# Reshaping a minibinder against a Bacteroidales flavodoxin

The binder covers a patch of Bacteroidales flavodoxin where an exposed, largely hydrophobic helix lies beside loops bearing basic and aromatic side chains. It is a 75-residue minibinder with four helices, the third of which spans both parts of this surface.

Target sequence: MNKTAIIYTSKHGTTEKVARLVAQKSEGKIALMSLEQNSNNDIDTFDIIILGTPIYAGTPRKAMTNFCKMNQEKLLEKTIGLFICGMEPGLDIRNKQIINAYSEPLRQHARTATFLGGEFLFDEMNFFERLIVKKISKATSSISSIEYSAIEKFAKEIKI

Starting binder sequence: MSIIEELKEEVRQGDLSEEDKERYLRMLDVLEEVVEASGADEARLSNALMFAAMVVDEVVDEEELREALREFLRQ

Co-folded model of the target and the binder:
Amino acid sequence: MNKTAIIYTSKHGTTEKVARLVAQKSEGKIALMSLEQNSNNDIDTFDIIILGTPIYAGTPRKAMTNFCKMNQEKLLEKTIGLFICGMEPGLDIRNKQIINAYSEPLRQHARTATFLGGEFLFDEMNFFERLIVKKISKATSSISSIEYSAIEKFAKEIKI
Amino acid sequence: MSIIEELKEEVRQGDLSEEDKERYLRMLDVLEEVVEASGADEARLSNALMFAAMVVDEVVDEEELREALREFLRQ
């Protein structure tokens, strides 16, 4: 039986929600491991590792970048799936964001690397974040554009 | 009024602790400094603001924010 972990970073909850949706596509038990809530993210016991990060202004979260750098050799021994979360509508820019988020060795090794959508959740933002995001996005209310069919395809491609 | 000055005024008027007001105002000052030095256009200014918003809880001090913004804007 293959042991699977989803290791993710999430600021406002959307990447965590997407990670849970991916896990729900499996009949088996999936370990959900937040980089923000765990200081010891030992991956030795897992056969399949799924990595997920949100993208803010084209940039992944530092915690994910650091985790991947520290663990690259171990990760390259595992079955790997990669995802990002964001609000970008354009496919070319989404691909650039994936390239920016994950190293070439990791992307070449992964079974799939994809964009699973995102949200603007204003109630989960502090004052500063909400002020800036509303000013820049001109959104007046929270938006969800999670790509549920992409989540299903992602889970099938990894065979979880 | 510039978008950064508009944001500073909203911070001053916000229902925030004085510590948070000072922190956010300092972050906006650093952002303004780096954006002006880089010559960023309006689109890059908007991206820099979004970047700052998303790292606000991760940076320790003004120098860490300044270096992160400089690196971001080199792209």

Nothing here is measured; structures and outcomes alike are computed predictions. Each variant is built on the best design so far, the incumbent, and compared with it. Replacements carry forward only when the variant becomes the incumbent.

## 1. I4V+A53G+M54Y

I4V+A53G+M54Y ranks better than the start and becomes the incumbent. In helix 3, Tyr54 keeps the backbone hydrogen bond to target Lys11 and adds packing and a hydrogen bond with target Arg61. Gly53 only grazes target Glu129 and Ile132, where alanine rested, and binder Asp57 no longer crowds the like-charged Glu129. Position 4 makes no lasting contact. A polar aromatic plausibly suits these basic loops, but no replacement is tested alone.

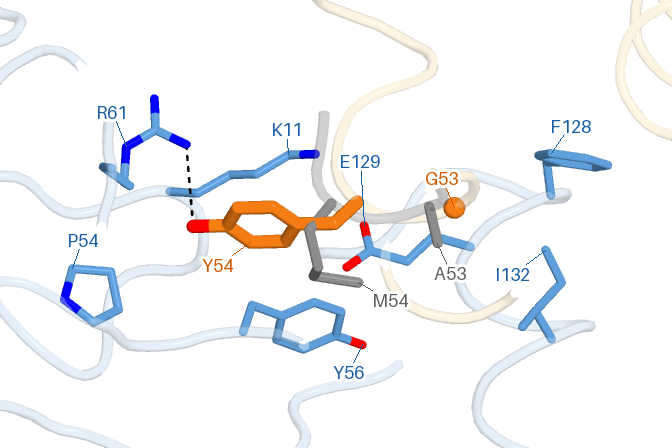
M54Y and A53G, with old side chains gray and new ones orange, beside target Lys11, Pro54, Tyr56, Arg61, Phe128, Glu129 and Ile132 in blue. The close-ups each come from a single predicted structure, whose polar contacts are dashed; some don't hold up in repeat predictions, and the text doesn't count them.

## 2. E10D+V55I

E10D+V55I is predicted to be helpful and is carried forward. In helix 1, Asp10 lies against target Leu131 and forms a salt bridge with Lys135, just as glutamate did. Ile55, like valine, only brushes target Lys11. These unchanged contacts do not explain the gain.

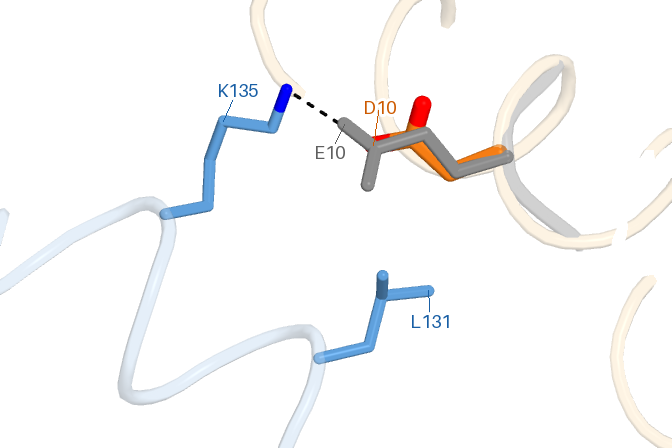
E10D beside target Leu131 and Lys135.

## 3. L7H+D10S

L7H+D10S ranks far worse, and the variant cannot be placed reliably on the target. In the incumbent, Leu7 nestles among target Leu131, Ile132 and Lys135, while Asp10 pairs with that lysine. Putting polar histidine into a greasy contact, removing the charge, or both may unseat helix 1.

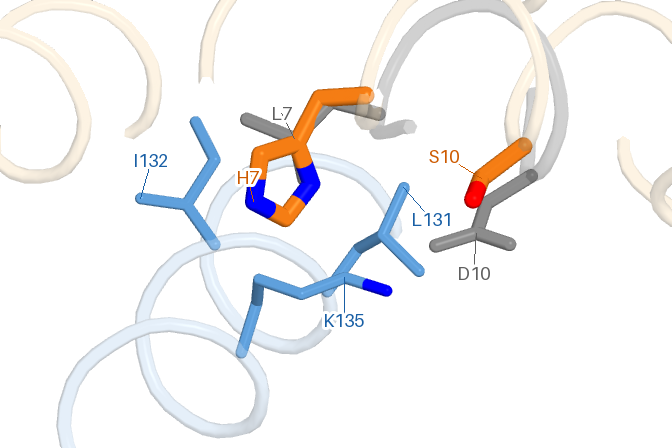
L7H and D10S overlaid on the incumbent's pose, with target Leu131, Ile132 and Lys135.

## 4. M50V+I55D

By the score, M50V+I55D is greatly inferior. Binder Met50 reaches target Tyr56, Val133 and Ile136, whereas the shorter valine meets only Ala57. Asp55 gives up a marginal contact with target Lys11. Lost hydrophobic reach is a likely cost, though a new charge at 55 could also disturb the binder's fold.

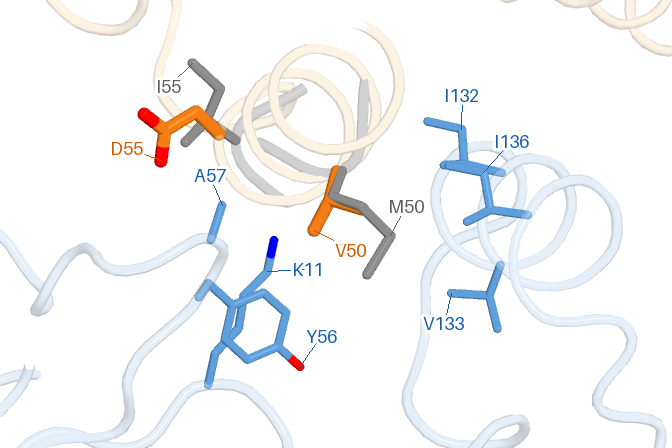
M50V and I55D with target Lys11, Tyr56, Ala57, Val133 and Ile136.

## 5. L25V+F51L

L25V+F51L ranks worse. Position 25, in helix 2, has no stable target contact either way. Leu51 skims target Ala57, as phenylalanine did, and also Thr59, while binder Met50 loses target Tyr56. The smaller side chains may shift the binder's internal packing.

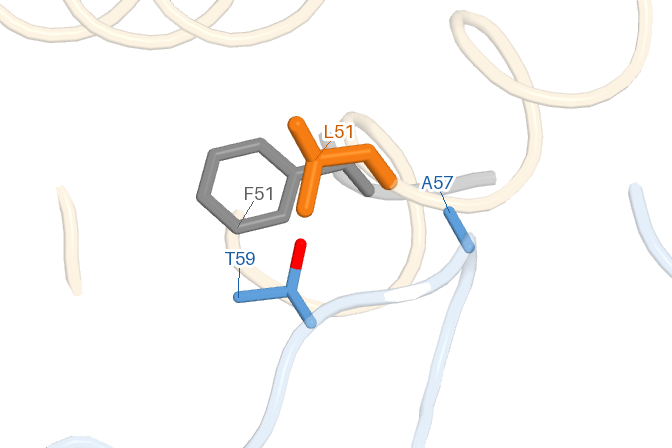
F51L near target Ala57 and Thr59.

## 6. L16V+L49I

L16V+L49I is predicted to be harmless but no advance, so the incumbent stays. Loop residue 16 still meets target Phe127, and Ile49 adds target Ile132 to its Ile136 contact. Binder Ile3 and Met50 also gain hydrophobic contacts, with no evident benefit.

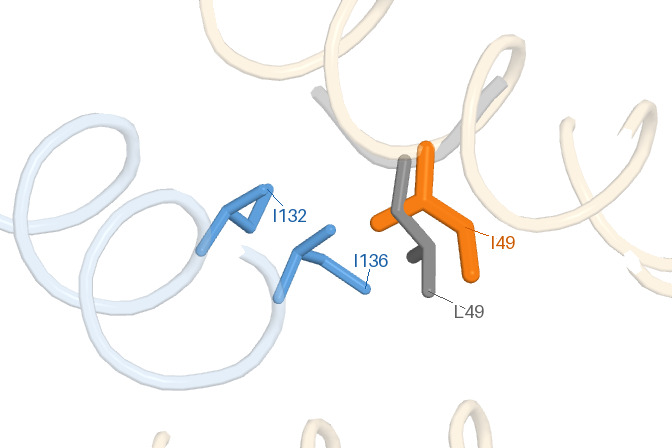
L49I beside target Ile132 and Ile136.

## 7. I3W+E6D+Y24F

I3W+E6D+Y24F is predicted to be very harmful. Trp3 loses isoleucine's contact with target Lys135, and the shorter Asp6 no longer forms a salt bridge there. Phe24 keeps tyrosine's packing against target Phe127 and Phe128. Elsewhere, binder Leu7 leaves target Ile132, and Tyr54 loses its hydrogen bond to target Arg61. A poorer seat for helix 1 seems the likeliest cause.

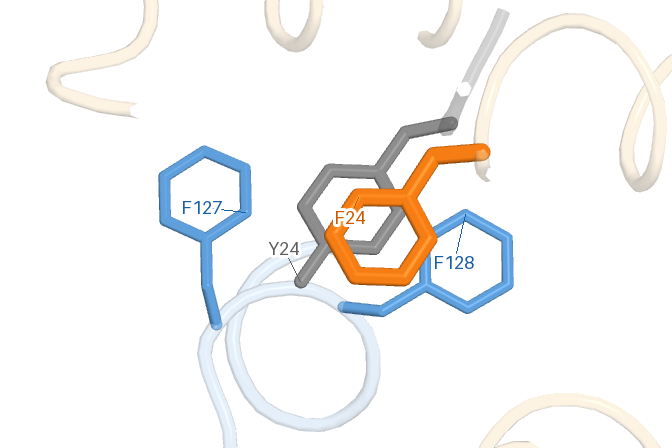
Y24F against target Phe127 and Phe128.

## 8. G53V+E71Q

With G53V+E71Q, the design ranks much worse. Val53 presses against target Glu129 and Ile132 and gains a backbone hydrogen bond to Lys11. Its neighbour Tyr54, however, loses its packing with target Lys11 and His12 and its hydrogen bond to Arg61. In helix 4, Gln71 forfeits the salt bridge to target Lys62. Either bulk at 53 or the lost charge could be responsible.

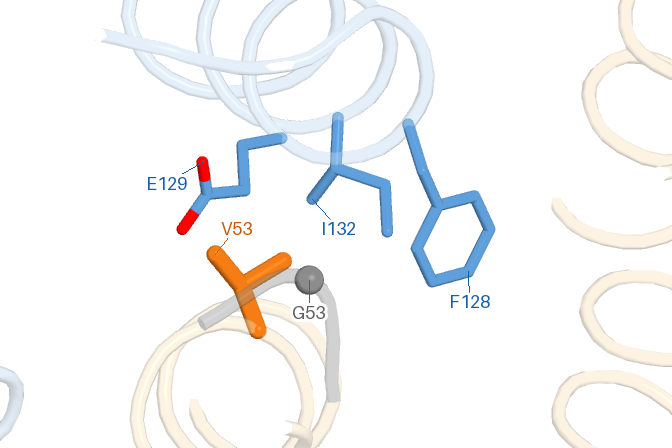
G53V with target Phe128, Glu129 and Ile132.

## 9. D10E+L16I

D10E+L16I ranks about level with the incumbent. Glu10 keeps the contacts with target Leu131 and Lys135, and Ile16 stays on target Phe127. Either acid seems to serve at 10, hinting that V55I mattered in variant 2.

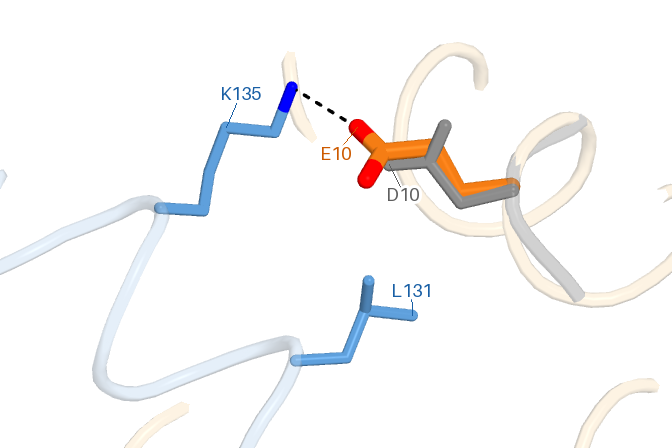
D10E beside target Leu131 and Lys135.

## 10. D10Y+M50H+Y54D

D10Y+M50H+Y54D is far inferior by the score. Tyr10 trades the salt bridge with target Lys135 for a hydrogen bond and packing, and binder Glu6 loses its own bridge there. His50 hydrogen-bonds to target Ser137 but leaves Tyr56. Asp54 sheds the ring's packing with target Lys11, His12 and Arg61 and brings negative charge near Glu129. Poorer electrostatics and lost packing probably both contribute.

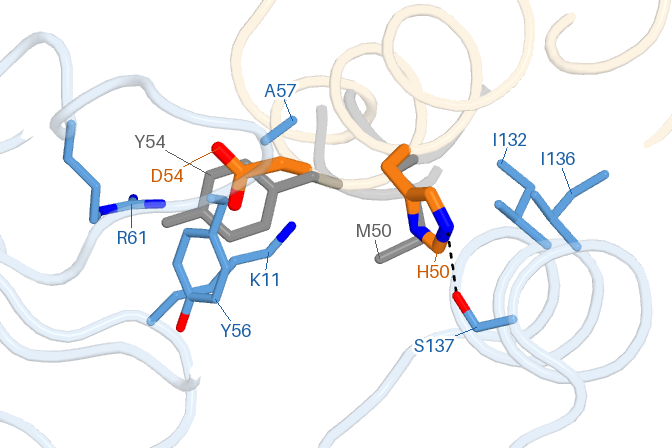
Y54D and M50H with target Lys11, Tyr56, Arg61, Ile132, Ile136 and Ser137.

## 11. S46F+Y54K

S46F+Y54K is predicted to be strongly harmful. Lys54 retains only target Tyr56 and sets a positive charge beside Arg61. Phe46 adds target Ile132 to its Ile136 contact, but binder Leu49 and Met50 lose Ile136, perhaps through crowding. With target Glu129 and Arg61 both nearby, position 54 may be a poor home for either charge.

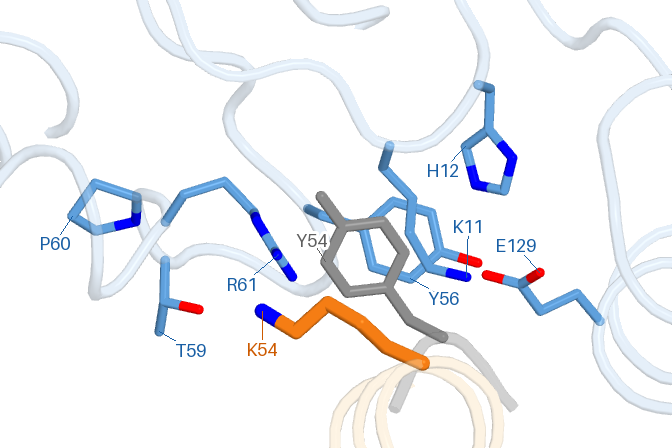
Y54K among target Lys11, His12, Tyr56, Arg61 and Glu129.

## 12. L16V+E58Q

L16V+E58Q ranks far worse. Val16 keeps target Phe127 and was tolerated in variant 6, which points to position 58. There, glutamine touches target Arg61 and Lys62 and hydrogen-bonds to the Lys62 backbone, but glutamate's salt bridge with Arg61 is gone. Neutral contacts apparently cannot replace that charge pair.

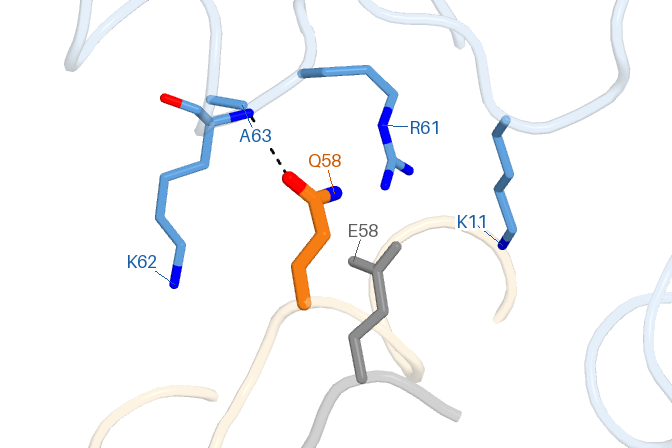
E58Q with target Lys11, Arg61, Lys62 and Ala63.

## 13. E19A+S46N

E19A+S46N leaves the ranking essentially unchanged. Position 19, in helix 2, has no persistent partner on the target, and Asn46 rests against target Ile136 as serine did. A modest polar side chain seems sufficient at 46.

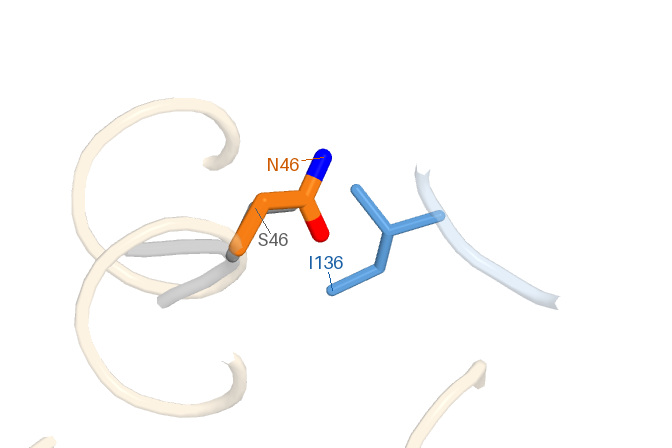
S46N beside target Ile136.

## 14. M1R+G14A

M1R+G14A is superior by the score and becomes the incumbent. In the loop after helix 1, Ala14 settles against target Phe127, which glycine hardly reached. Binder Gly53 gains a backbone hydrogen bond to target Asn126, while Glu58 and Phe72 pick up target Lys11 and Thr59, respectively. The added methyl on an aromatic ring is an attractive explanation, although Arg1, which like methionine makes no lasting contact, could act indirectly.

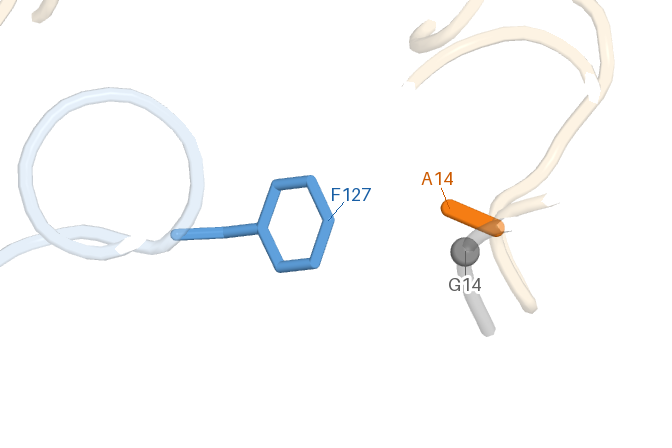
G14A beside target Phe127.

## 15. L16I+L25I

L16I+L25I is predicted to be neutral. Ile16 preserves the contact with target Phe127, and position 25 stays off the interface. Binder Phe51 loses target Thr59 at no apparent cost.

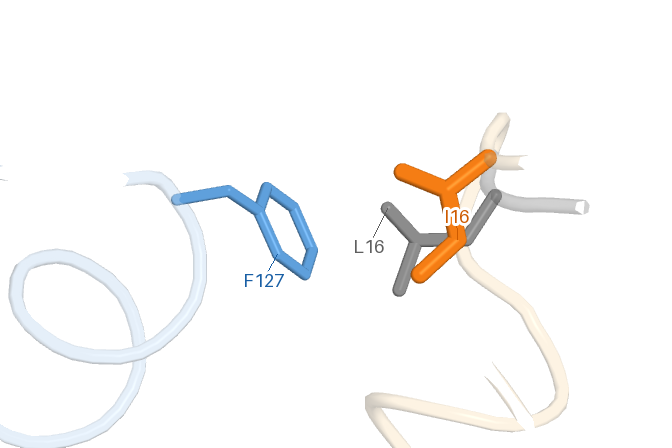
L16I beside target Phe127.

## 16. I3W+L28V+G53K

I3W+L28V+G53K ranks much worse, with no dependable model of the complex. In the incumbent, Ile3 meets target Lys135, Leu28 meets target Phe128, and the Gly53 backbone bonds to target Asn126. Lysine may not fit that close approach, but Trp3 also featured in an earlier large drop, so the blame cannot be assigned.

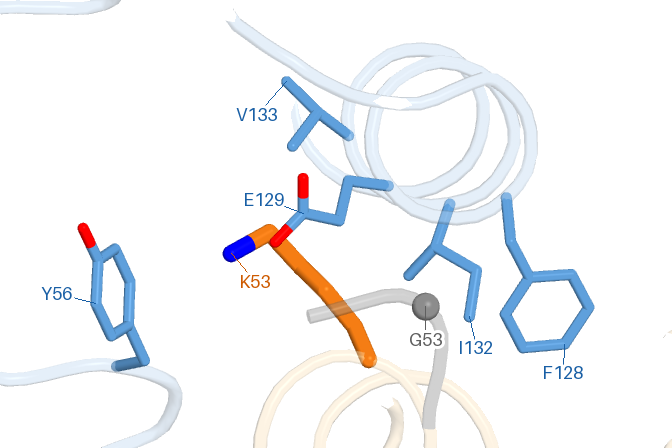
G53K with target Tyr56, Phe128, Glu129, Ile132 and Val133.

## 17. N47Q+V56S

N47Q+V56S is predicted to be harmless, without displacing the incumbent. Gln47, like asparagine, just grazes target Ala57. Ser56 keeps valine's contact with target Phe128, which binder Met27 now joins. Binder Ser56 and Asp57 hydrogen-bond to target Asn126 while Gly53 lets go of it, apparently an even exchange.

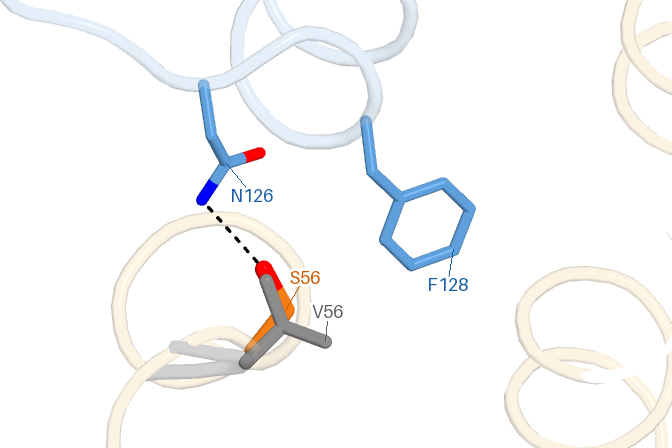
V56S with target Asn126 and Phe128.

## 18. E22R+V56S

E22R+V56S ranks about the same as the incumbent. Ser56 again stays on target Phe128, with the same exchange of hydrogen bonds around Asn126. The charge reversal in helix 2 falls at a position with no regular target contact, which may explain why it is tolerated.

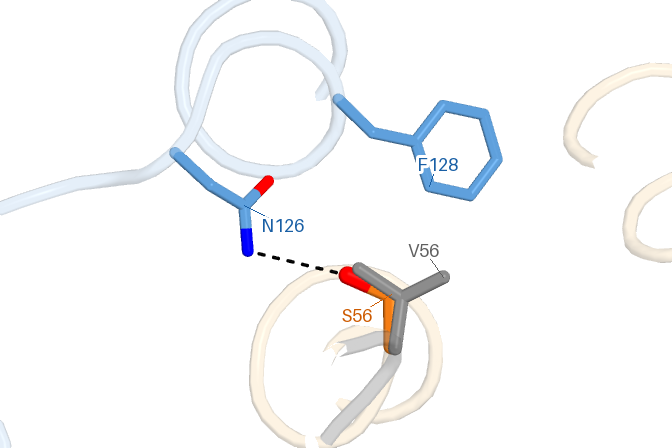
V56S beside target Asn126 and Phe128.

## The resulting design and what the target wants

The best design is variant 14, which carries M1R+I4V+E10D+G14A+A53G+M54Y+V55I. It ranks far better than the start, and its interface is predicted with confidence.

Final binder sequence: RSIVEELKEDVRQADLSEEDKERYLRMLDVLEEVVEASGADEARLSNALMFAGYIVDEVVDEEELREALREFLRQ

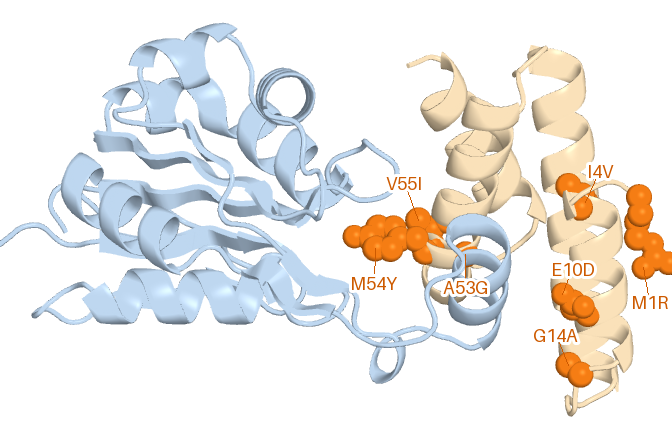
The final complex, with the target pale blue, the binder pale orange and side chains that differ from the start as orange spheres.

Along the target's helix, the predictions favor hydrophobic cover: binder Leu7 on target Leu131 and Ile132; binder Ala14, Leu16, Tyr24 and Leu28 around target Phe127 and Phe128; and a long Met50 linking target Ile136 to Tyr56. Similar aliphatic residues are tolerated at binder positions 16 and 49, and small polar ones at 46 and 56.

At the target's loops, they favor tyrosine at binder position 54 beside glycine at 53. They also favor acids facing the basic residues: binder Glu58 for target Arg61 and Lys11, Glu6 and either acid at 10 for target Lys135, and possibly Glu71 for target Lys62.

The changes to avoid, inferred from combined replacements, are neutralizing those acids, putting a charge at 54 or an acid at 55, adding bulk at 3 or 53, and making 7 or 50 polar or 50 shorter. Extra contacts alone do not bring a better prediction.